Engineer: The target is a cytosine methyltransferase from Flavobacteriaceae, possibly a single domain of it: MKKKNLITSRRELRQNLTPAEAQLWKYIQKKQLAGRKFRRQHQIENYIVDFYCAKEKIIIELDGEIHFNTVNREQDYLRDKHLMKLGYKVLRFENKQVFEDLKQILNEIESNFKNV

The starting minibinder is: QSLLERVEDLMLSLMPEFYAALGERRRRRGRSEEGDEIERIFWSEFEYLFALAQEYGEIAEENEELREAADEGIEDVAAAAREINRAALRLLAQ

Folding the sequences together gives this model.
């Protein structure tokens, strides 16, 4: 962290993808998960979701470890119910699961694909 | 493959190693506040370093004049990530 004069302070850094998003993307991009195309940072109404598969209407959300505070959990719950009412399937994983249990995550995503 | 992409792949490869060590510790000692704190600090530092490498990558792409310095910054991030991982693995082994 001693590199001079090229980088703003820590608090000013931009983030394009988190490590968990980058990791999961490596395994779902380019239709490699059962031929399905996923998009990153896709807008649905006023929401931006982490990943979206249009063919299956599947939304994938990666959360930081904490929804410690009950307001955030309630907002996520209401958001998910709204998206489900619109016909989307919302799959939510913790960031750490992407590194601890990646195979299980991929299997769960795929298990929600229609077999026809 | 760009230098940034190679360093991102390296950094992402450290995470399964970390979680394997954390799991080993939990088998030996059970879930503990110390293990949880190590995980929290490691994740926070790792996310910061990952973002920093991406910022250097943007500088390298946008500024030919700064490319060599930005590439050096990316390599410094890789070294820092290895150091943080090594320290975390040492703590988890205790």
């Amino acid at each position: 962290m001693k590199k001079k004069n090229l980088i703003t302070s820590r608090r000013e850094l931009r983030q394009n993808l988190t490590p968990a998003e980058a990791q999961l993307w490596k395994y779902i991009q380019k239709k490699q998960l059962a031929g399905r195309k996923f998009r990153r940072q896709h807008q649905i109404e006023n929401y931006i979701v982490d990943f979206y598969c249009a063919k299956e209407k599947i939304i994938i959300e990666l959360d930081g470890e904490i929804h410690f505070n009950t307001v955030n959990r309630e907002q996520d719950y209401l958001r998910d119910k709204h998206l489900m009412k619109l016909g989307y399937k919302v799959l939510r994983f913790e960031n750490k699961q992407v590194f601890e249990d990646l195979k299980q995550i991929l299997n769960e995503i795929e298990s929600n694909f229609k077999n026809v | 493959q760009s230098l940034l992409e190679r360093v991102e792949d390296l950094m992402l490869s450290l995470m399964p190693e970390f979680y394997a060590a954390l799991g080993e510790r939990r088998r030996r000692r059970g879930r503990s506040e110390e293990g949880d704190e190590i995980e929290r600090i490691f994740w926070s530092e790792f996310e910061y370093l990952f973002a920093l490498a991406q910022e250097y990558g943007e500088i390298a792409e946008e500024n030919e004049e700064l490319r060599e310095a930005a590439d050096e910054g990316i390599e410094d991030v890789a070294a820092a990530a290895r150091e943080i991982n090594r320290a975390a693995l040492r703590l988890l082994a205790q």

Analyst: Nothing here is measured; every structure and effect on binding is a model's prediction.

Engineer: Is the binder likely to gain or lose affinity with aspartate 9 to glutamate and phenylalanine 50 to leucine?

Analyst: Likely to lose a great deal, and no reliable pose emerges. Asp9 originally pairs with target Lys26, while Phe50 covers target Thr18, Pro19 and Ala22. Leucine may leave that patch underfilled, but either replacement could be responsible.

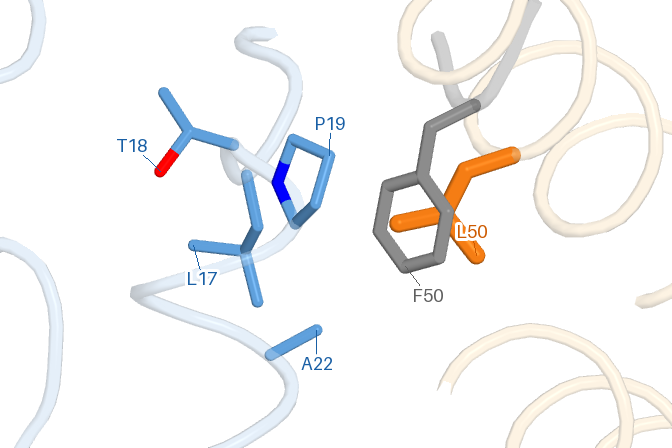
Phenylalanine 50 to leucine near target Leu17, Thr18, Pro19 and Ala22, with the old side chain gray, the new orange and target residues blue. In every panel, a dashed line is a polar contact in that particular model; only those that persist from model to model count as bonds in the text.

Engineer: Does it bind better with tyrosine 19 to aspartate, glutamate 47 to asparagine and glutamate 55 to valine?

Analyst: No, predicted binding is far worse, again without a dependable pose. The glutamates originally touch target Pro19 and Ile7, and Tyr19 lies against target Lys96, Phe99 and Glu100. Aspartate trades that ring for a charge Glu100 might repel.

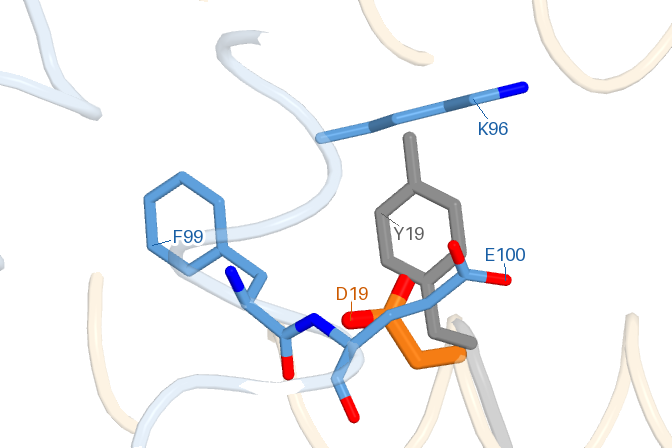
Tyrosine 19 to aspartate, overlaid on the earlier pose near target Lys96, Phe99 and Glu100.

Engineer: Do methionine 15 to leucine, glutamate 47 to arginine and glutamate 55 to arginine help, or are they a liability?

Analyst: A predicted liability. Leu15 and Arg47 keep their contacts with target Phe99 and Pro19, but Arg55 loses target Ile7. Like charges also approach, binder Arg26 to target Lys96 and binder Glu39 to target Glu65, though binder Arg31 leaves Lys96.

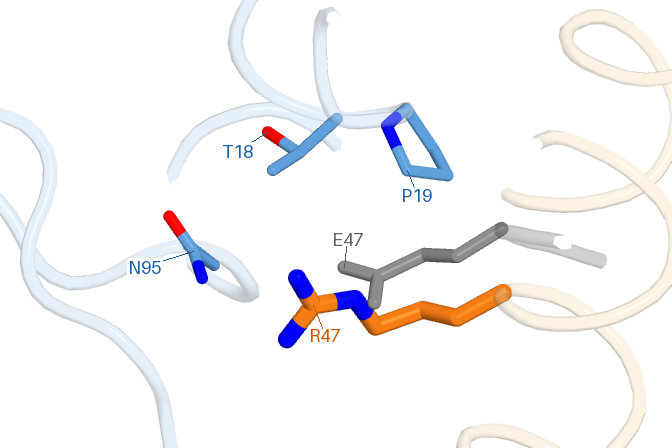
Glutamate 47 to arginine near target Thr18, Pro19 and Asn95.

Engineer: Is the binder improved by proline 16 to valine, glycine 23 to arginine and alanine 51 to glycine?

Analyst: It appears so, and this becomes the current lead. Where Gly23 made no contact, Arg23 hydrogen-bonds to target Glu100's backbone and pairs with target Asp101. Val16 and Gly51 only graze the target, though removing proline and glycine may steady the first helix. The pose shifts, bringing binder Met15 onto target Pro19 and binder Glu62 to target Arg10. Credit can't be divided.

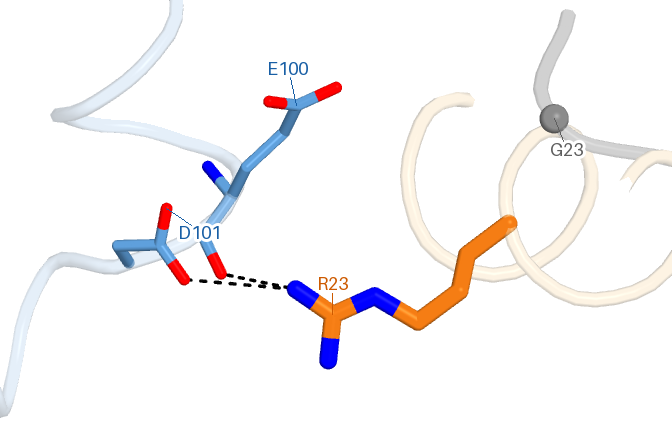
Glycine 23 to arginine near target Glu100 and Asp101.

Engineer: Would phenylalanine 46 to methionine and leucine 52 to arginine gain or lose affinity?

Analyst: Likely neither, so the current lead stays. In it, Phe46 only brushes target Pro19 and Leu52 has no stable contact. Neither new side chain engages.

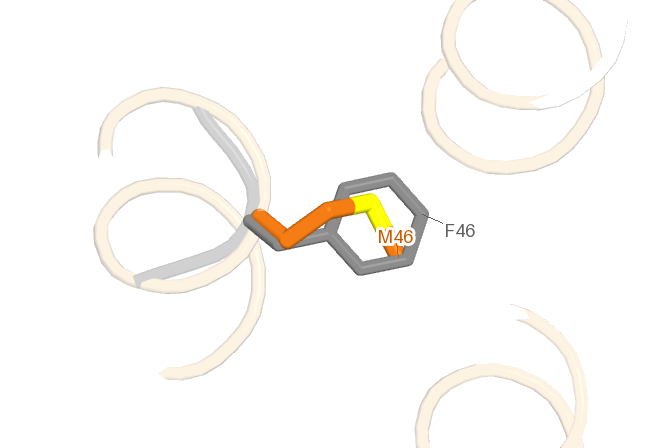
Phenylalanine 46 to methionine, with the old binder overlaid on the new pose.

Engineer: Is binding better with arginine 31 to isoleucine and glutamate 47 to methionine?

Analyst: No, it is predicted to be far worse. Ile31 removes a like charge near target Lys96, and Met47 rests more fully on target Thr18 and Pro19. These contacts don't explain the drop.

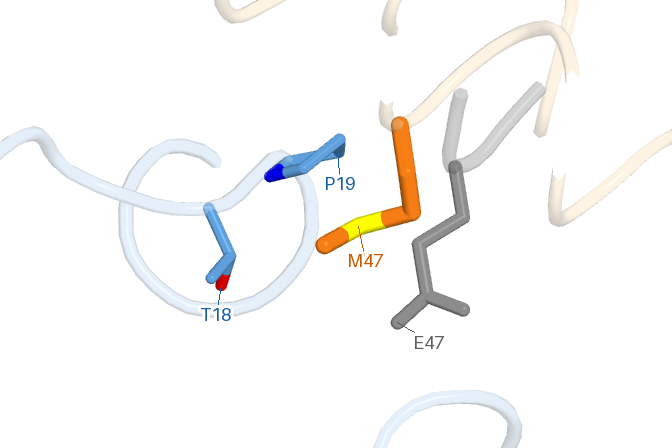
Glutamate 47 to methionine near target Thr18 and Pro19.

Engineer: Are tyrosine 19 to tryptophan, glutamate 55 to asparagine and asparagine 63 to aspartate a help or a liability?

Analyst: A liability in the model. Trp19 keeps tyrosine's partners, Asn55 loses target Arg11, and loop position 63 stays clear. The pose moves, perhaps to accommodate the larger ring.

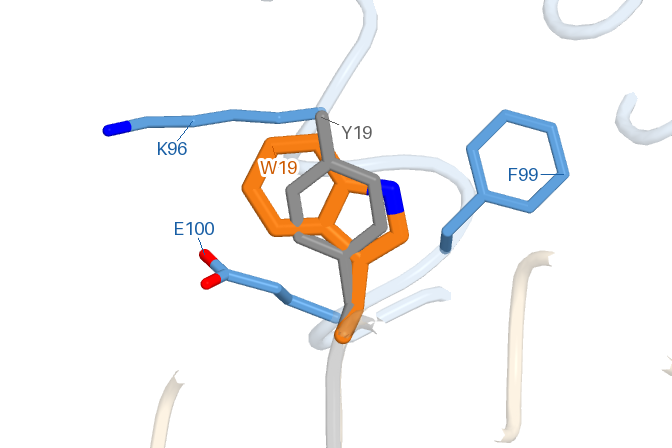
Tyrosine 19 to tryptophan near target Lys96, Phe99 and Glu100, with the old binder overlaid on the new pose.

Engineer: Do glutamate 33 to arginine and isoleucine 59 to threonine improve it?

Analyst: It appears not; little changes. Position 33 remains out of contact, and binder residues 59 and 62 release target Arg10. New links from binder Glu39 and Glu58 to target Lys96 and Asn16 may compensate.

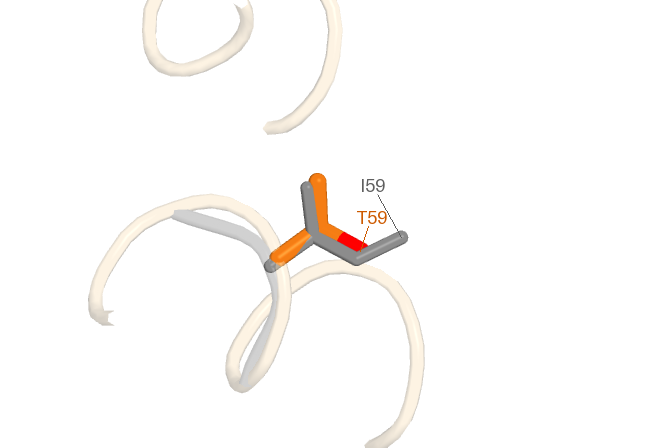
Isoleucine 59 to threonine, with the old binder overlaid on the new pose.

Engineer: Assess the affinity with phenylalanine 46 to methionine and glutamate 55 to aspartate.

Analyst: It probably holds. Met46 gives up a faint contact, while Asp55 stays against target Arg11 and adds a salt bridge, without evident net benefit. The current lead stands.

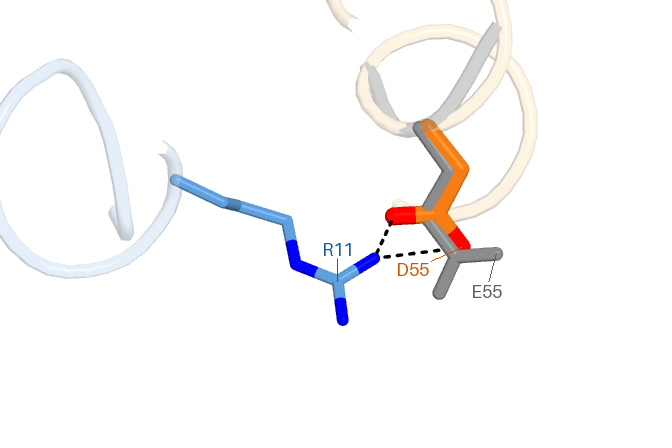
Glutamate 55 to aspartate near target Arg11, with the old binder overlaid on the new pose.

Engineer: Does it bind better with leucine 12 to methionine, tyrosine 19 to methionine and glutamate 55 to asparagine?

Analyst: No, far worse by prediction. Leu12 sits among target Pro19, Ala22, Gln23 and Phe99; Met12 leaves Pro19 and reaches Lys26. Met19 loses target Lys96, Asn55 loses target Arg11, and the pose shifts. Flexible methionines may fit these surfaces less snugly.

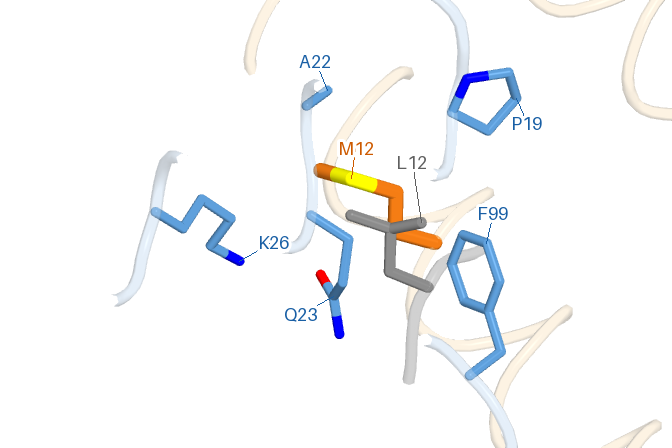
Leucine 12 to methionine near target Pro19, Ala22, Gln23, Lys26 and Phe99.

Engineer: Do glutamate 55 to aspartate and glutamate 64 to proline help or hurt?

Analyst: Neither; the step is predicted to be neutral and isn't kept. Position 64 makes no contact either way. This time Asp55 loses target Arg11, suggesting that contact is dispensable.

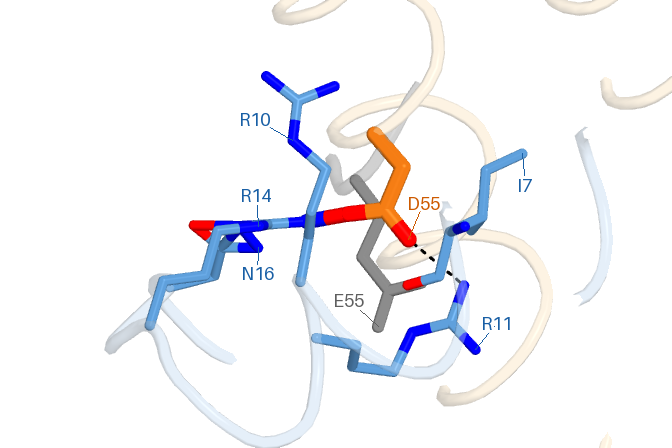
Glutamate 55 to aspartate near target Ile7, Arg10, Arg11, Arg14 and Asn16.

Engineer: Is it improved by leucine 12 to valine, glutamate 62 to tryptophan and leucine 66 to glutamine?

Analyst: It appears not; binding worsens. Of leucine's partners, the shorter Val12 retains only target Gln23. Trp62 drops the salt bridge to target Arg10, Gln66 stays clear, and binder Arg23 loses its hydrogen bond. Underfilling at position 12 is a plausible cause.

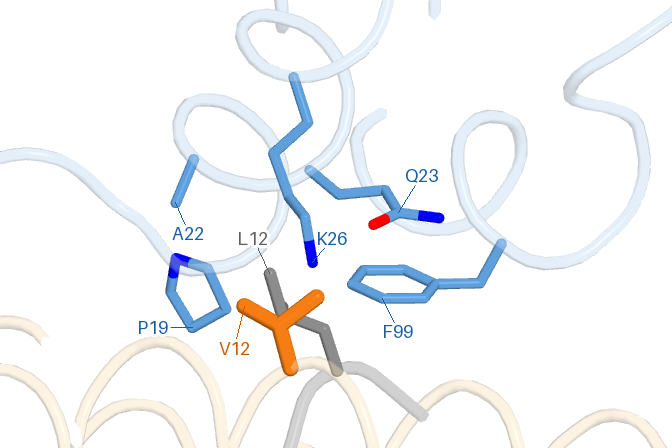
Leucine 12 to valine near target Pro19, Ala22, Gln23, Lys26 and Phe99.

Engineer: Would glutamate 62 to phenylalanine and leucine 66 to methionine gain or lose affinity?

Analyst: Likely gain, making this the current lead. Neither new residue holds a target contact, and the bridge to target Arg10 disappears. Binder Glu47 returns to target Pro19, but the contacts don't clearly explain the gain.

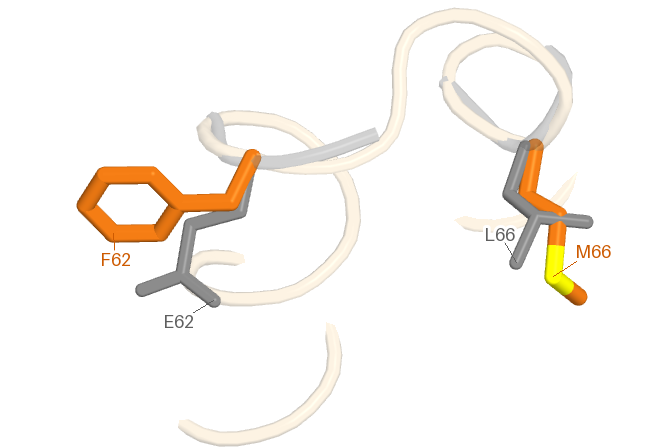
Glutamate 62 to phenylalanine and leucine 66 to methionine, with the old binder overlaid on the new pose.

Engineer: Is binding better with leucine 12 to glutamine, tyrosine 19 to leucine and glutamate 58 to aspartate?

Analyst: No, it is modelled as far worse, with no trustworthy pose. Leu12 and Tyr19 both meet target Phe99 in the current lead, so a polar amide and a lost ring could weaken that patch. Shortening Glu58 may also break its pairing with target Lys3.

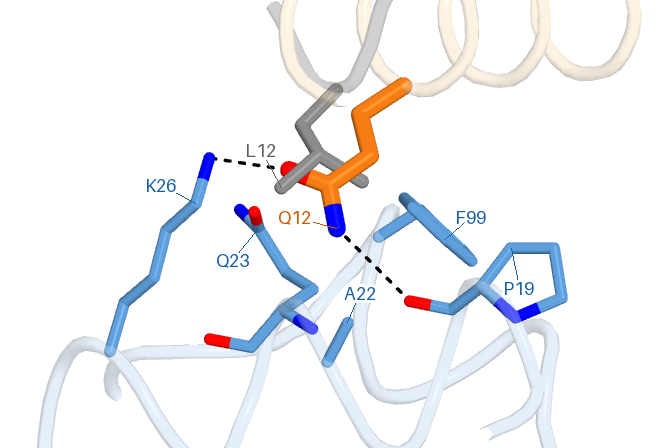
Leucine 12 to glutamine near target Pro19, Ala22, Gln23, Lys26 and Phe99.

Engineer: Are glutamate 8 to methionine and glutamate 55 to aspartate a help or a liability?

Analyst: They improve predicted binding and enter the current lead. Neither glutamate had a stable contact; now Met8 grazes target Leu17 and Asp55 hydrogen-bonds to target Asn16. Earlier steps containing Asp55 were neutral, so the gain may depend on Met8 or the changed background.

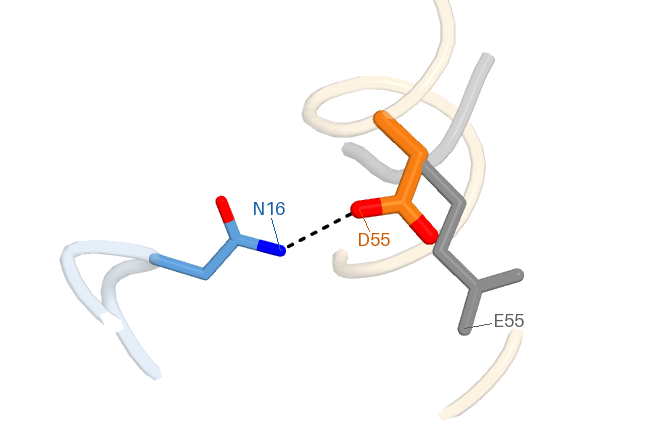
Glutamate 55 to aspartate near target Asn16.

Engineer: Do leucine 12 to alanine and arginine 26 to lysine improve it?

Analyst: It appears not; binding worsens sharply. Ala12 only skims target Gln23 and Phe99, probably leaving a gap over Pro19 and Ala22. Binder position 26 loses just a faint contact with target Glu100.

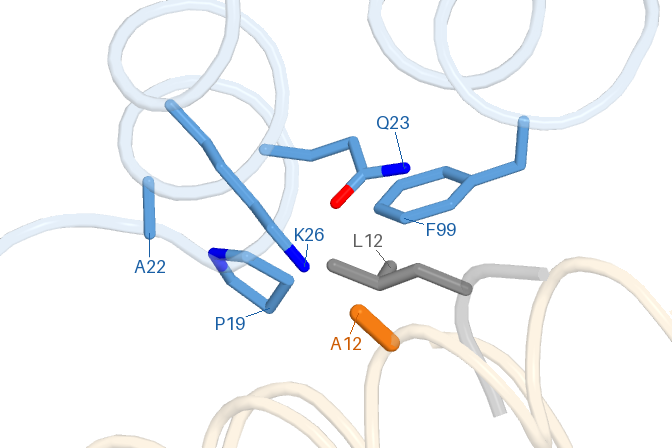
Leucine 12 to alanine near target Pro19, Ala22, Gln23, Lys26 and Phe99.

Engineer: Assess the affinity with glutamate 39 to serine and glutamine 54 to glutamate.

Analyst: It likely falls steeply, although Ser39 removes a like charge near target Glu100. Glu54 still hydrogen-bonds to target Leu17's backbone but leaves Asn16, and binder Tyr19 and Glu47 lose target Lys96 and Pro19. A charge may suit this backbone site less than an amide.

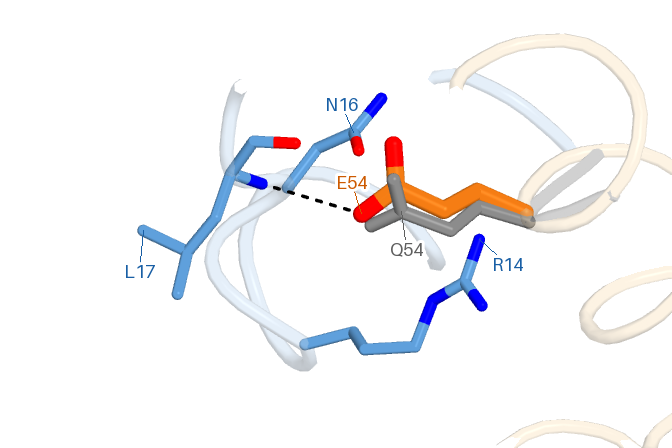
Glutamine 54 to glutamate near target Arg14, Asn16 and Leu17, with the old binder overlaid on the new pose.

Engineer: Does it bind better with leucine 12 to methionine and valine 16 to phenylalanine?

Analyst: No, the prediction is far worse. Met12 again swaps target Pro19 for Lys26, while Phe16, despite its bulk, merely brushes target Phe99. Leucine's branched shape may matter as much as its hydrophobicity.

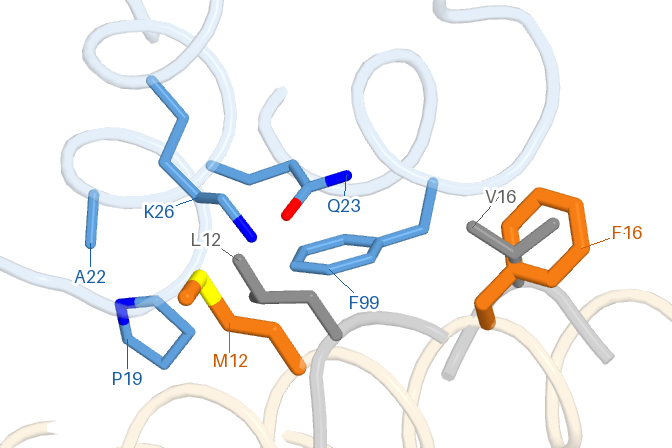
Leucine 12 to methionine and valine 16 to phenylalanine near target Pro19, Ala22, Gln23, Lys26 and Phe99.

Engineer: Do leucine 12 to valine and glutamine 54 to asparagine help or hurt?

Analyst: They are a large predicted liability, leaving no credible pose. Both shorten a side chain, which could loosen packing around target Pro19 and put target Leu17's backbone out of reach.

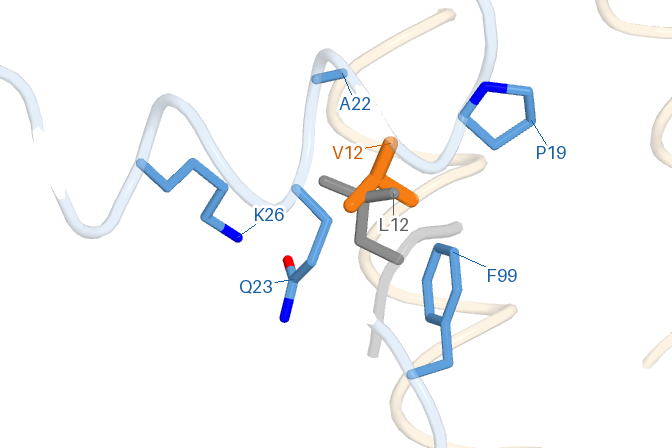
Leucine 12 to valine near target Pro19, Ala22, Gln23, Lys26 and Phe99.

Engineer: Which design comes out best?

Analyst: The one carrying Met8, Val16, Arg23, Gly51, Asp55, Phe62 and Met66, predicted to bind far better than the start, with a confidently modelled interface: QSLLERVMDLMLSLMVEFYAALRERRRRRGRSEEGDEIERIFWSEFEYLFGLAQDYGEIAEFNEEMREAADEGIEDVAAAAREINRAALRLLAQ

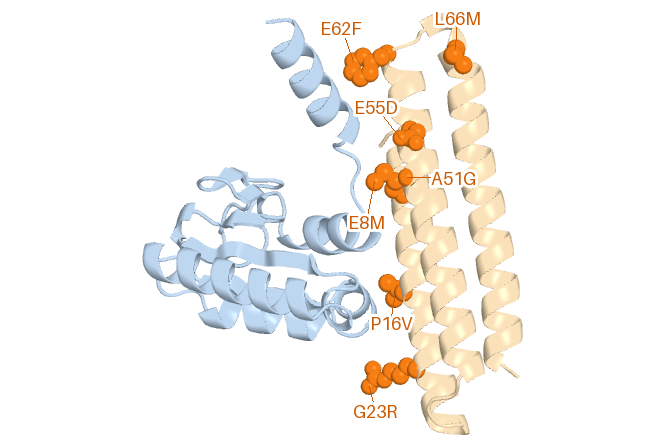
The final complex, with the target pale blue, the binder pale orange and changed side chains as orange spheres.

Engineer: What does this target want from a binder?

Analyst: The predictions favor hydrophobic cover for target Pro19, Ala22 and Phe99, supplied by binder Leu12, Met15, Tyr19, Trp43 and Phe50, with Glu47 also against Pro19. Around that they favor polar partners: binder Asp9 for target Lys26, Gln54 for target Leu17's backbone, and Asp55 for target Asn16. Binder Arg23 arrives with a gain, but its links aren't among the final design's main contacts.

They disfavor smaller, polar or unbranched residues at binder position 12, and replacing Tyr19, Glu47 or Gln54. Every such step fares worse, though always alongside other replacements. Peripheral positions such as 46, 52 and 59 appear tolerant, and adding a salt bridge or removing a like charge doesn't reliably improve predicted binding.